# Reshaping an antibody interface on L-rhamnose mutarotase

The target is L-rhamnose mutarotase from Rhodobacterales: MTRHLMATRILPSHVQEYLAMHRAPDPAVGPALLAHGHADYRLHLLGGYAIASFDYLGSDLDADRARLRALPELADWMACTKACQAPLSEAPNAPVWSPLQQIYPLQGER

The starting binder is an antibody Fv: VH: QVQLQQSGPDVVRPGVSVKISCKGSGYTFTEYSIHWVKQSHAKSLEWIGVIYVKSDFTKYNQKFKGKAAITVDKSSSTAYLELARLTSEDSAIYYCASKYNSLALDYWGQGTSVTVSS VL: DIVLTQSPATLSVTPGDSVSLSCRASQTVQDILHWYQQKSHESPRLLIKYASELVSGIPSRFSGSGSGTDFTLSINSVETEDFGMYFCQQSVTRRLTFGAGTKLELK

Folding the sequences together gives this model.
């Protein structure tokens, strides 16, 4: 079990749309996250950045995230949320979501 | 100040296609979505679809799939609506519109009249 | 599709009258309902967003209320410049729909 923090930039013109989507998300989102090892998933917004936090229960996070993005029942949800997001890096083919670097190691828990 | 400038009116024969432009200024064009709205002579407004400029993602009203195609040219800050195989039912005013951090359509172009004449 | 039903279709008034325009949704749109004004030969102009939030630059005689399925646009003391069409619009589903409009005209 490993805690992960990831971030993306929310385009300024789409922040209200992004917030509105999460007030009434597709009901399949929560169960799908958990089925792919994303436990205790939380999403926060600060200064135009969305920050996701979750405990990962699987063995291959990249593979689970790829399967999650490919679920047919979430295709519209994923496309619409992605349309509001932008990579933090300007590099070509930069991932939309980037892991946060942990800079202070505290003992363990929570 | 967001401004949306549309191309001028078109009078066309049935069966041809028309392409309407919508040039944006006063904002970072790639961070917006461009919506298209039809207004028939009965004054009703119908949403055609949207393009999210940065991602090229489009979403259409099902009624307009196969009729409308929305594209964008990022380098010229211009969105396009192409209408195929025109009939008299396509005669209308077509608006482009965009949002500014809202769920409402904050900014509207001046409209483009399309008249399909026998 | 979420159907928005506006009533009345036409409202004939004298300047100075106060009026209310109705918009009813076929299912809940939360507060995600917006009002537009369209004067003759002009594009639509946003007046009210999120049911009740007056857009900057819109006169304070305009107000909106409601949530869920039942919404009202009110104009306190109509002025001659207010005549035209009024449309409600929802964007709760990102598949935007408009009401058929209410025409506000001189009696």
């Amino acid at each position: 079990m490993t805690r992960h923090l990831m971030a993306t930039r929310i385009l300024p013109s789409h922040v209200q749309e992004y917030l509105a989507m999460h007030r009434a998300p597709d009901p399949a989102v929560g169960p799908a996250l958990l089925a792919h090892g994303h436990a205790d998933y939380r999403l926060h917004l600060l200064g135009g950045y969305a920050i996701a936090s979750f405990d990962y229960l699987g063995s291959d996070l990249d593979a689970d995230r790829a399967r999650l993005r490919a679920l047919p029942e979430l295709a519209d949800w994923m496309a619409c949320t992605k349309a509001c997001q932008a990579p933090l890096s300007e590099a070509p083919n930069a991932p939309v979501w980037s892991p946060l670097q942990q800079i202070y190691p505290l003992q363990g828990e929570r | 100040q967001v401004q949306l400038q549309q191309s001028g009116p078109d009078v066309v024969r049935p069966g041809v296609s028309v392409k309407i432009s919508c040039k944006g200024s006063g904002y970072t064009f790639t961070e917006y979505s461009i919506h298209w709205v039809k207004q028939s002579h009965a004054k009703s407004l119908e949403w055609i679809g949207v393009i999210y400029v940065k991602s090229d993602f489009t979403k259409y009203n099902q009624k307009f799939k196969g009729k409308a195609a929305i594209t964008v040219d990022k380098s010229s800050s211009t969105a396009y609506l192409e209408l195929a195989r025109l009939t008299s039912e396509d005669s209308a005013i077509y608006y482009c519109a965009s949002k500014y951090n809202s769920l409402a359509l904050d900014y509207w172009g001046q409209g483009t009249s399309v008249t399909v004449s026998s | 599709d979420i159907v928005l039903t506006q009533s009345p279709a036409t409202l004939s008034v004298t300047p100075g009258d106060s009026v209310s325009l109705s918009c009813r949704a076929s299912q809940t749109v939360q507060d995600i309902l917006h009002w537009y004004q369209q004067k003759s030969h002009e594009s639509p102009r946003l007046l009210i967003k999120y049911a009740s939030e007056l857009v900057s630059g819109i006169p304070s005689r305009f107000s909106g209320s409601g949530s869920g399925t039942d919404f009202t646009l009110s104009i306190n003391s109509v002025e001659t410049e207010d005549f035209g069409m009024y449309f409600c619009q929802q964007s709760v589903t990102r598949r935007l729909t408009f009401g058929a409009g209410t025409k506000l005209e001189l009696k």

The site spans two helical stretches of the target, Val15 to Arg23 and Asp76 to Ala83, with neighboring loops and the strand residue Arg9. The heavy chain makes most of the starting contacts, while light-chain Arg94 forms a salt bridge with target Asp76. Numbering is sequential along each chain.

All structures and effects on binding here come from computation, not experiment. Each variant is built on, and compared with, the best design so far, called the template.

## CDR-H2 and neighboring loops

The first variant combines heavy-chain Tyr32→Val and Phe57→Asp. Tyr32 grazes target His14, while Phe57 rests on target Ala79, Cys80 and Ala83. The model predicts severely impaired binding. No reliable complex emerges. A carboxylate probably suits that nonpolar patch poorly, but either substitution could be responsible.

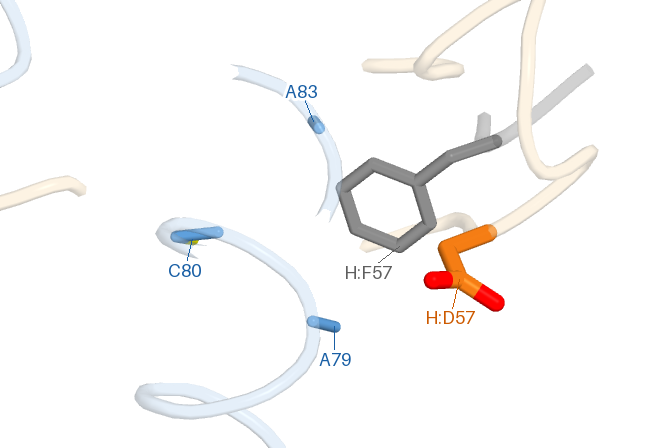
Heavy-chain Phe57→Asp beside target Ala79, Cys80 and Ala83, with the old side chain gray, the new one orange and target residues blue. Only one of the repeated predictions is pictured each time, with dashes for its possible hydrogen bonds; the text goes by what most predictions agree on, which may be fewer bonds.

Heavy-chain Lys54→Tyr replaces a lysine that leans on target Leu11. The predicted result is an improvement, and this variant becomes the template. Tyrosine keeps Leu11 and adds target Ala86 and Pro87, although light-chain Arg94 loses touch with target Met21. The broad ring probably covers these nonpolar loop residues better than a slender, charged chain.

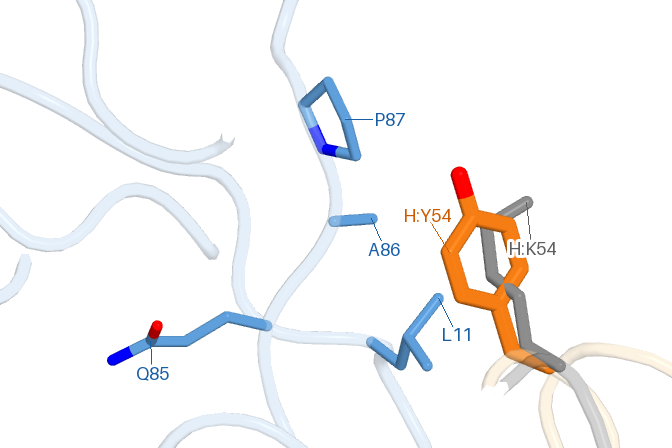
Heavy-chain Lys54→Tyr with target Leu11, Gln85, Ala86 and Pro87.

Heavy-chain Tyr54→Met exchanges that ring, and the accompanying Asn101→Ile replaces a CDR-H3 residue hydrogen-bonded to the backbone of target Ser13 and Gln16. This binder is expected to bind far less avidly than the template. Its placement on the target is uncertain. Isoleucine's side chain cannot hydrogen-bond and methionine lacks a flat face, so both may contribute.

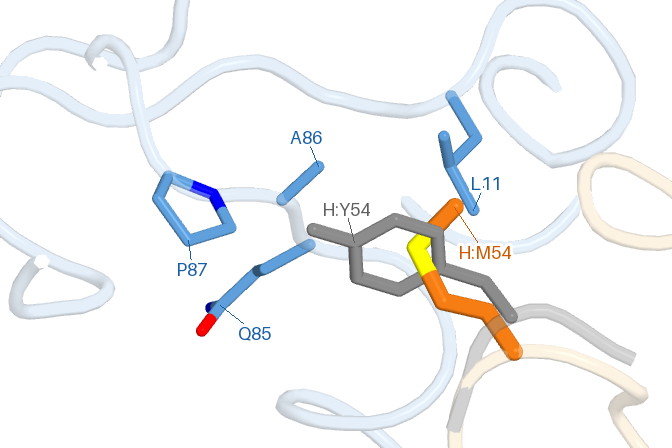
Heavy-chain Tyr54→Met with target Leu11, Gln85, Ala86 and Pro87.

## CDR-H1 and the surroundings of target His14

Heavy-chain Ser33→His enlarges a residue that only brushes target His14. With it in the template, predicted binding declines sharply. The histidine hydrogen-bonds to target His14 and Glu17, and heavy-chain Asn101 gains contacts, but heavy-chain Glu31 loses target Pro12 and Tyr54 loses target Pro87. Making room for the ring may displace its neighbors at a cost the new bonds cannot repay.

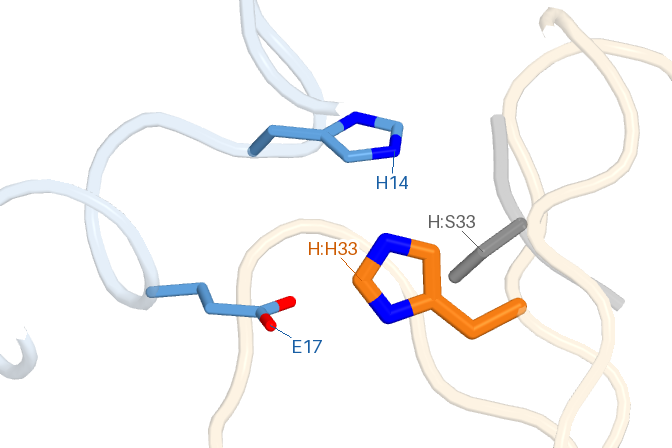
Heavy-chain Ser33→His with target His14 and Glu17.

Heavy-chain Thr28→Ile alters a position with no stable target contact. Modelled binding is essentially unaltered, and the template keeps threonine. Light-chain Arg94 regains target Met21, but the isoleucine itself finds no partner, which probably explains the indifference.

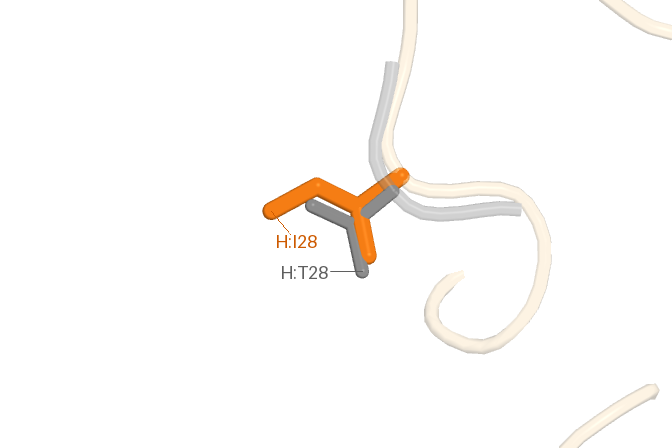
Heavy-chain Thr28→Ile, with no target residue close enough to draw.

Heavy-chain Tyr52→Phe comes with light-chain Tyr50→Pro. Tyr52 lies against target His14, Glu17 and Ala83 and hydrogen-bonds to Glu17; Tyr50 skims target Gln16. The prediction is a setback. Phenylalanine keeps His14 and Ala83 but loses Glu17, and proline makes no lasting contact. New salt bridges, from heavy-chain Lys99 to target Glu17 and light-chain Asp31 to target Arg23, do not compensate. The missing hydroxyl is a plausible cause, though proline could also distort its loop.

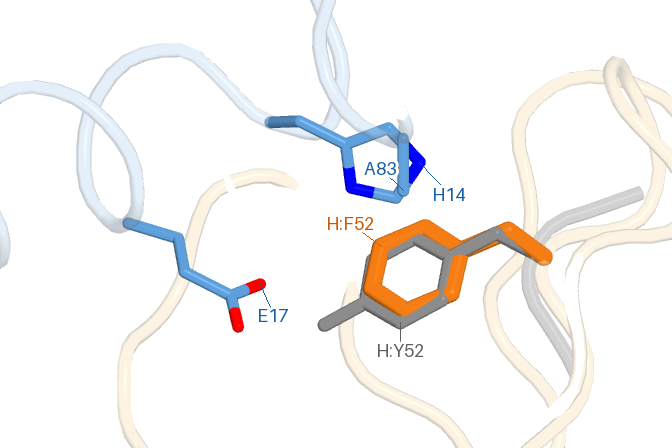
Heavy-chain Tyr52→Phe with target His14, Glu17 and Ala83.

## CDR-H3 and the interface rim

Heavy-chain Lys99→Ser is paired with light-chain Ile32→Asp. The lysine lightly touches target Ser13 and Glu17, and the isoleucine has no steady partner on the target. The pair is predicted to bind much less avidly than the template. The model finds no dependable arrangement. Removing a positive charge near Glu17 while adding a negative one may be unfavorable, but the two effects cannot be separated.

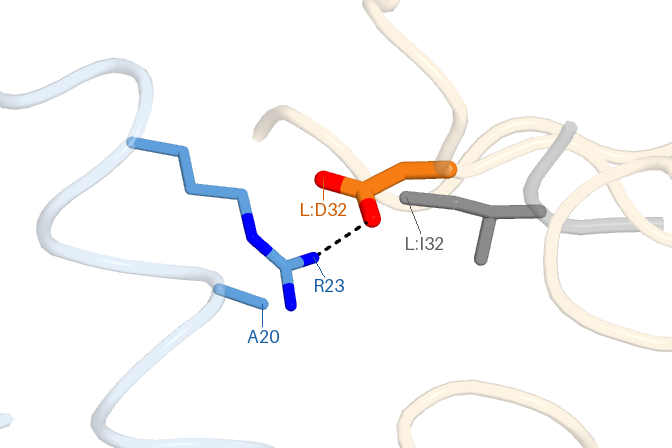
Light-chain Ile32→Asp with target Ala20 and Arg23.

Heavy-chain Tyr32→Phe and Ser55→Thr are both conservative substitutions. In this template, Tyr32 rests on target Ser13 and Ser55 just reaches target Ala83. Computed binding holds steady, and neither is kept. Threonine sits more closely on Ala83, while phenylalanine only grazes target His14, so a small gain and loss may cancel.

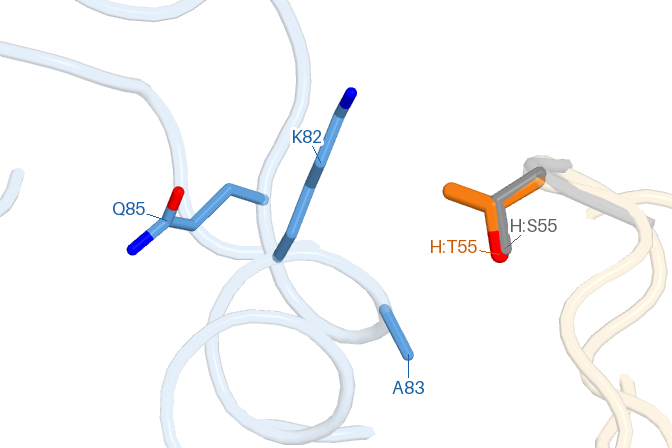
Heavy-chain Ser55→Thr with target Lys82, Ala83 and Gln85.

Heavy-chain Tyr100→Asp changes a CDR-H3 residue that has no persistent target contact. The model predicts improved binding, making this the template. Aspartate makes no steady contact either, but adjacent Asn101 gains a hydrogen bond to the backbone of target Val15 and packs against target Gln16. The benefit may be indirect, through loop shape, although the same Asn101 contacts appeared with Ser33→His and cannot alone ensure a gain.

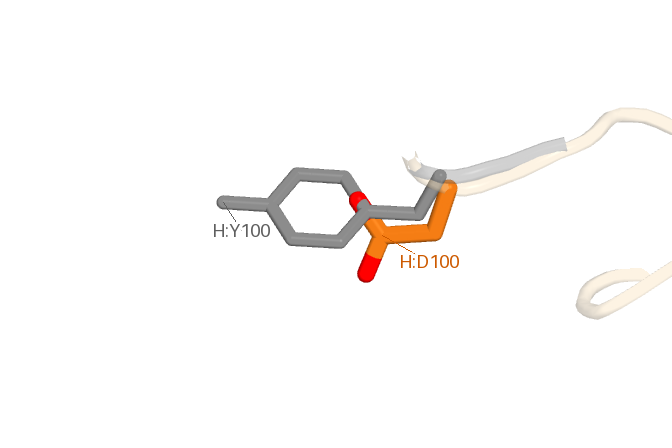
Heavy-chain Tyr100→Asp, with no target residue near enough to show.

Heavy-chain Tyr32→Asn, at the position resting on target Ser13, comes with light-chain Leu96→Asn, at a position without regular target contact. The computed verdict is an improvement, and both pass into the template. Asn32 still meets Ser13, and Asn96 still has no target partner. The contacts do not explain the gain, and neither substitution can claim it alone.

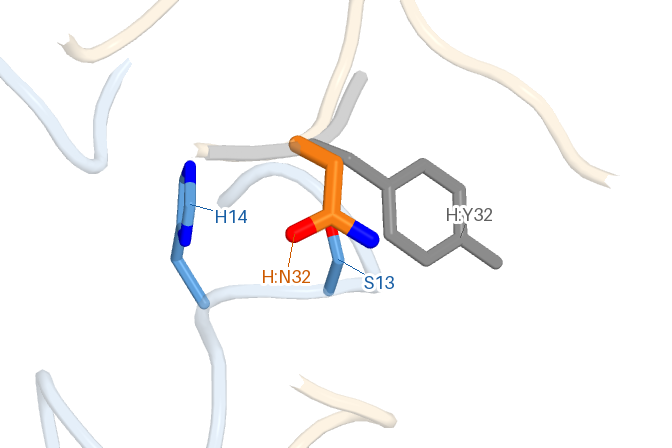
Heavy-chain Tyr32→Asn with target Ser13 and His14.

## Where CDR-H1 and CDR-H2 meet the target

The next variant carries heavy-chain Glu31→His and Ser55→Tyr. Glu31 now forms a salt bridge with target Arg9, touches target Leu11 and makes a backbone hydrogen bond to target Ser13; Ser55 grazes target Ala83. This binder is expected to bind less avidly than the template. Histidine keeps Leu11 and Ser13 but loses the salt bridge. Tyrosine spreads over target Lys82, Ala83 and Gln85, hydrogen-bonding to the Gln85 backbone. The lost charge pair may outweigh these additions, or bulk at 55 may itself be costly.

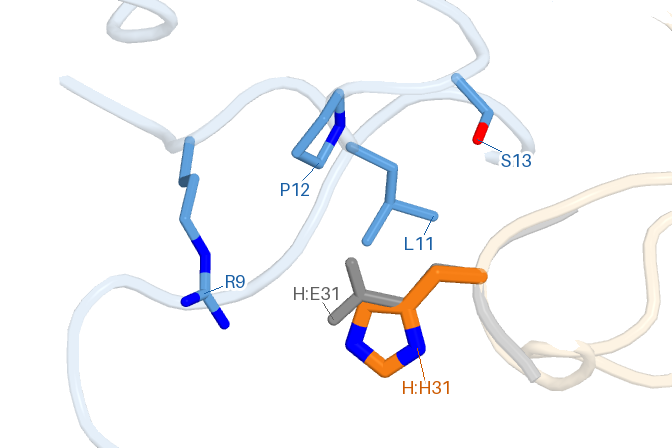
Heavy-chain Glu31→His with target Arg9, Leu11, Pro12 and Ser13.

Heavy-chain Ser33→Leu puts a nonpolar side chain where serine brushes target His14. Predicted binding declines. Leucine does pack against His14, but, like histidine earlier, it makes more contact to worse effect. This space probably suits a small residue.

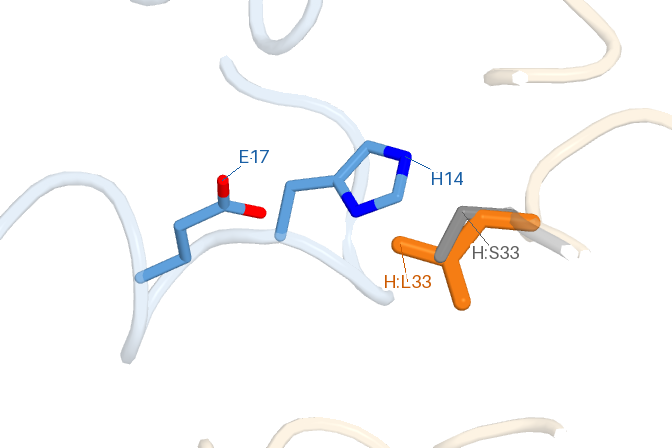
Heavy-chain Ser33→Leu with target His14 and Glu17.

Heavy-chain Asn32→Tyr restores the original residue beside target Ser13, while Tyr52→Leu replaces the ring contacting target His14, Glu17 and Ala83. The model indicates greatly impaired binding. No convincing complex forms. Earlier templates accommodated Tyr32, so suspicion falls mainly on Leu52, which lacks both ring and hydroxyl, though it is not tested alone.

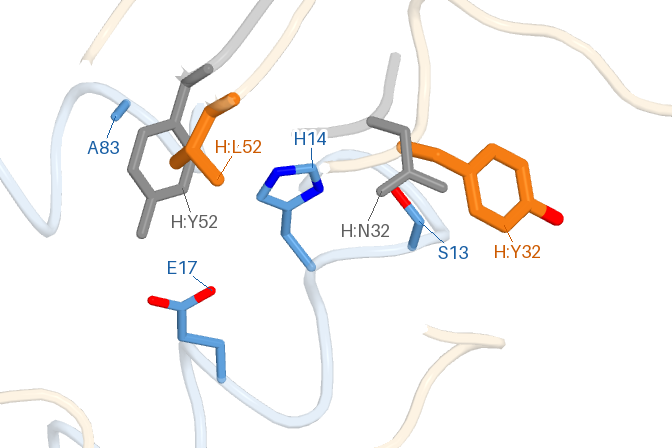
Heavy-chain Tyr52→Leu and Asn32→Tyr with target Ser13, His14, Glu17 and Ala83.

## The target surface around Ala83

Heavy-chain Phe57→Gly removes the side chain covering target Ala79, Cys80 and Ala83. In the prediction, this is a setback. Glycine keeps none of these contacts, and leaving the nonpolar patch uncovered is the likely cost.

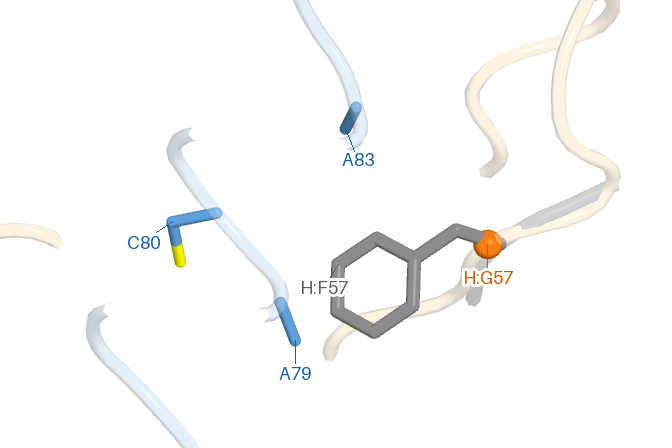
Heavy-chain Phe57→Gly with target Ala79, Cys80 and Ala83.

Heavy-chain Tyr54→Glu puts an acid in place of the ring on target Leu11, Ala86 and Pro87. The variant is predicted to bind less avidly than the template. Glutamate retains only a glancing contact with Leu11. As with the original lysine, a flexible charged chain seems a poor match for this surface.

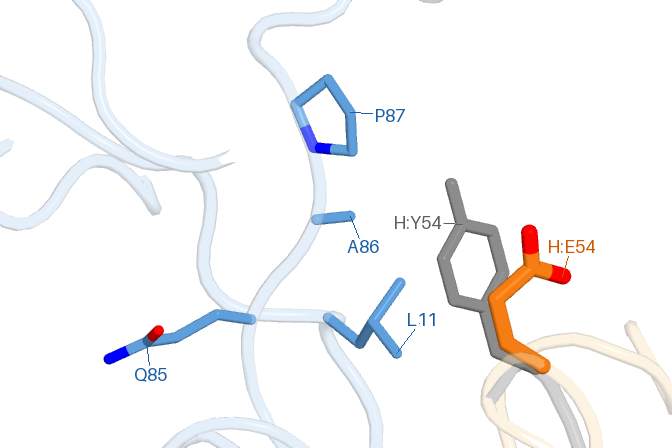
Heavy-chain Tyr54→Glu with target Leu11, Gln85, Ala86 and Pro87.

Heavy-chain Phe57→Met offers a different side chain to target Ala79, Cys80 and Ala83. Modelled binding stays about level, and the template keeps phenylalanine. Methionine loses Ala79 but holds Cys80 and Ala83. Together with the glycine result, this suggests that nonpolar bulk matters more here than aromaticity.

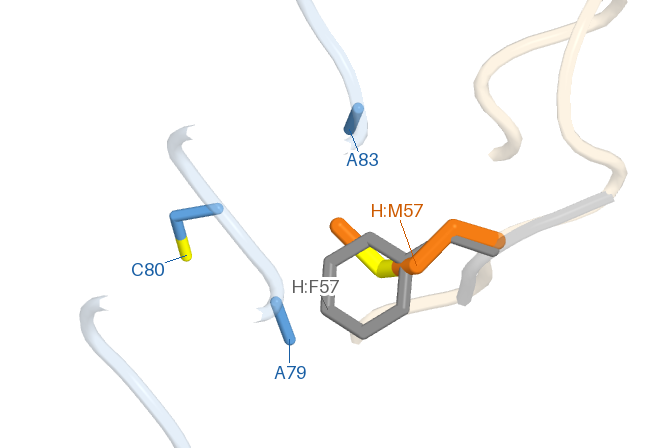
Heavy-chain Phe57→Met with target Ala79, Cys80 and Ala83.

Heavy-chain Asn32→Gly and Ser55→Lys alter the residues touching target Ser13 and, faintly, target Ala83. The model predicts impaired binding. Lysine packs on Ala83 and hydrogen-bonds to the backbone of target Lys82 and Gln85. Glycine only skims target Ser13 and His14, and light-chain Arg94 loses target Met21. A looser CDR-H1 or an added positive charge near Lys82 could each be responsible.

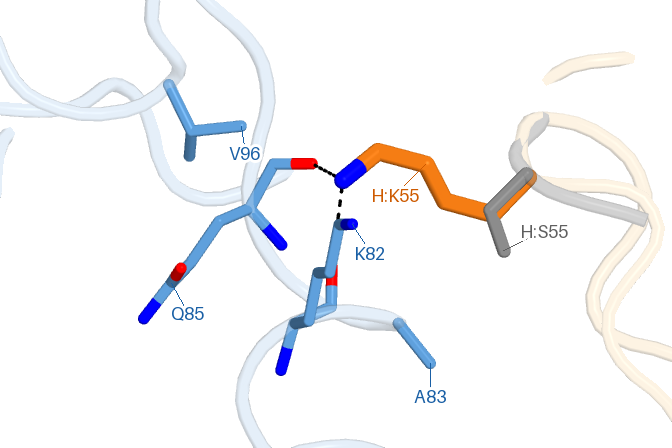
Heavy-chain Ser55→Lys with target Lys82, Ala83, Gln85 and Val96.

## What the target favors

The best design carries heavy-chain Tyr32→Asn, Lys54→Tyr and Tyr100→Asp with light-chain Leu96→Asn. Its interface is confidently modelled, and its predicted binding is far better than at the start.

Its sequence is: VH: QVQLQQSGPDVVRPGVSVKISCKGSGYTFTENSIHWVKQSHAKSLEWIGVIYVYSDFTKYNQKFKGKAAITVDKSSSTAYLELARLTSEDSAIYYCASKDNSLALDYWGQGTSVTVSS VL: DIVLTQSPATLSVTPGDSVSLSCRASQTVQDILHWYQQKSHESPRLLIKYASELVSGIPSRFSGSGSGTDFTLSINSVETEDFGMYFCQQSVTRRNTFGAGTKLELK

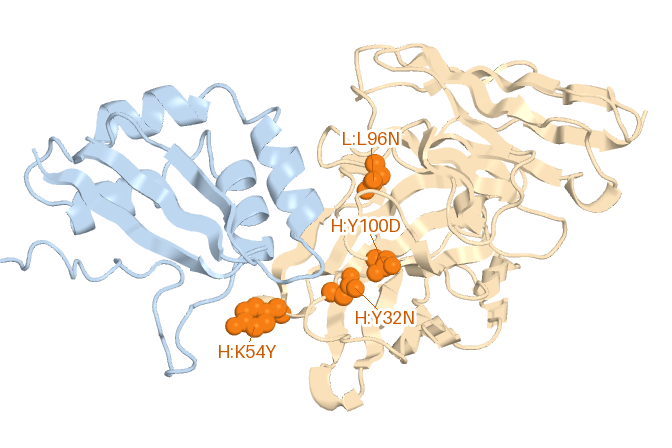
The final complex, with the target pale blue, the binder pale orange and side chains that differ from the start as orange spheres.

The predictions favor nonpolar cover on two patches: tyrosine at heavy-chain 54 over target Leu11, Ala86 and Pro87, and phenylalanine or methionine at heavy-chain 57 over target Cys80 and Ala83. They also favor Asp100 and the Asn32 and light-chain Asn96 pair, for less direct reasons.

The modelled polar anchors appear worth keeping: heavy-chain Tyr52 to target Glu17, Glu31 to target Arg9, and Asn101 to the backbone of target Val15 and Gln16. Each was changed only alongside another residue, so its individual value is inferred. Heavy-chain Lys59 and light-chain Arg94 pair with target Asp76, and heavy-chain Leu103 rests on target Glu17 and Ala20, all untested by substitution.

The predictions disfavor bulk at heavy-chain 33, charge at 54 and loss of the nonpolar side chain at 57. Large residues at 55 add contacts, but neither variant carrying one is favored.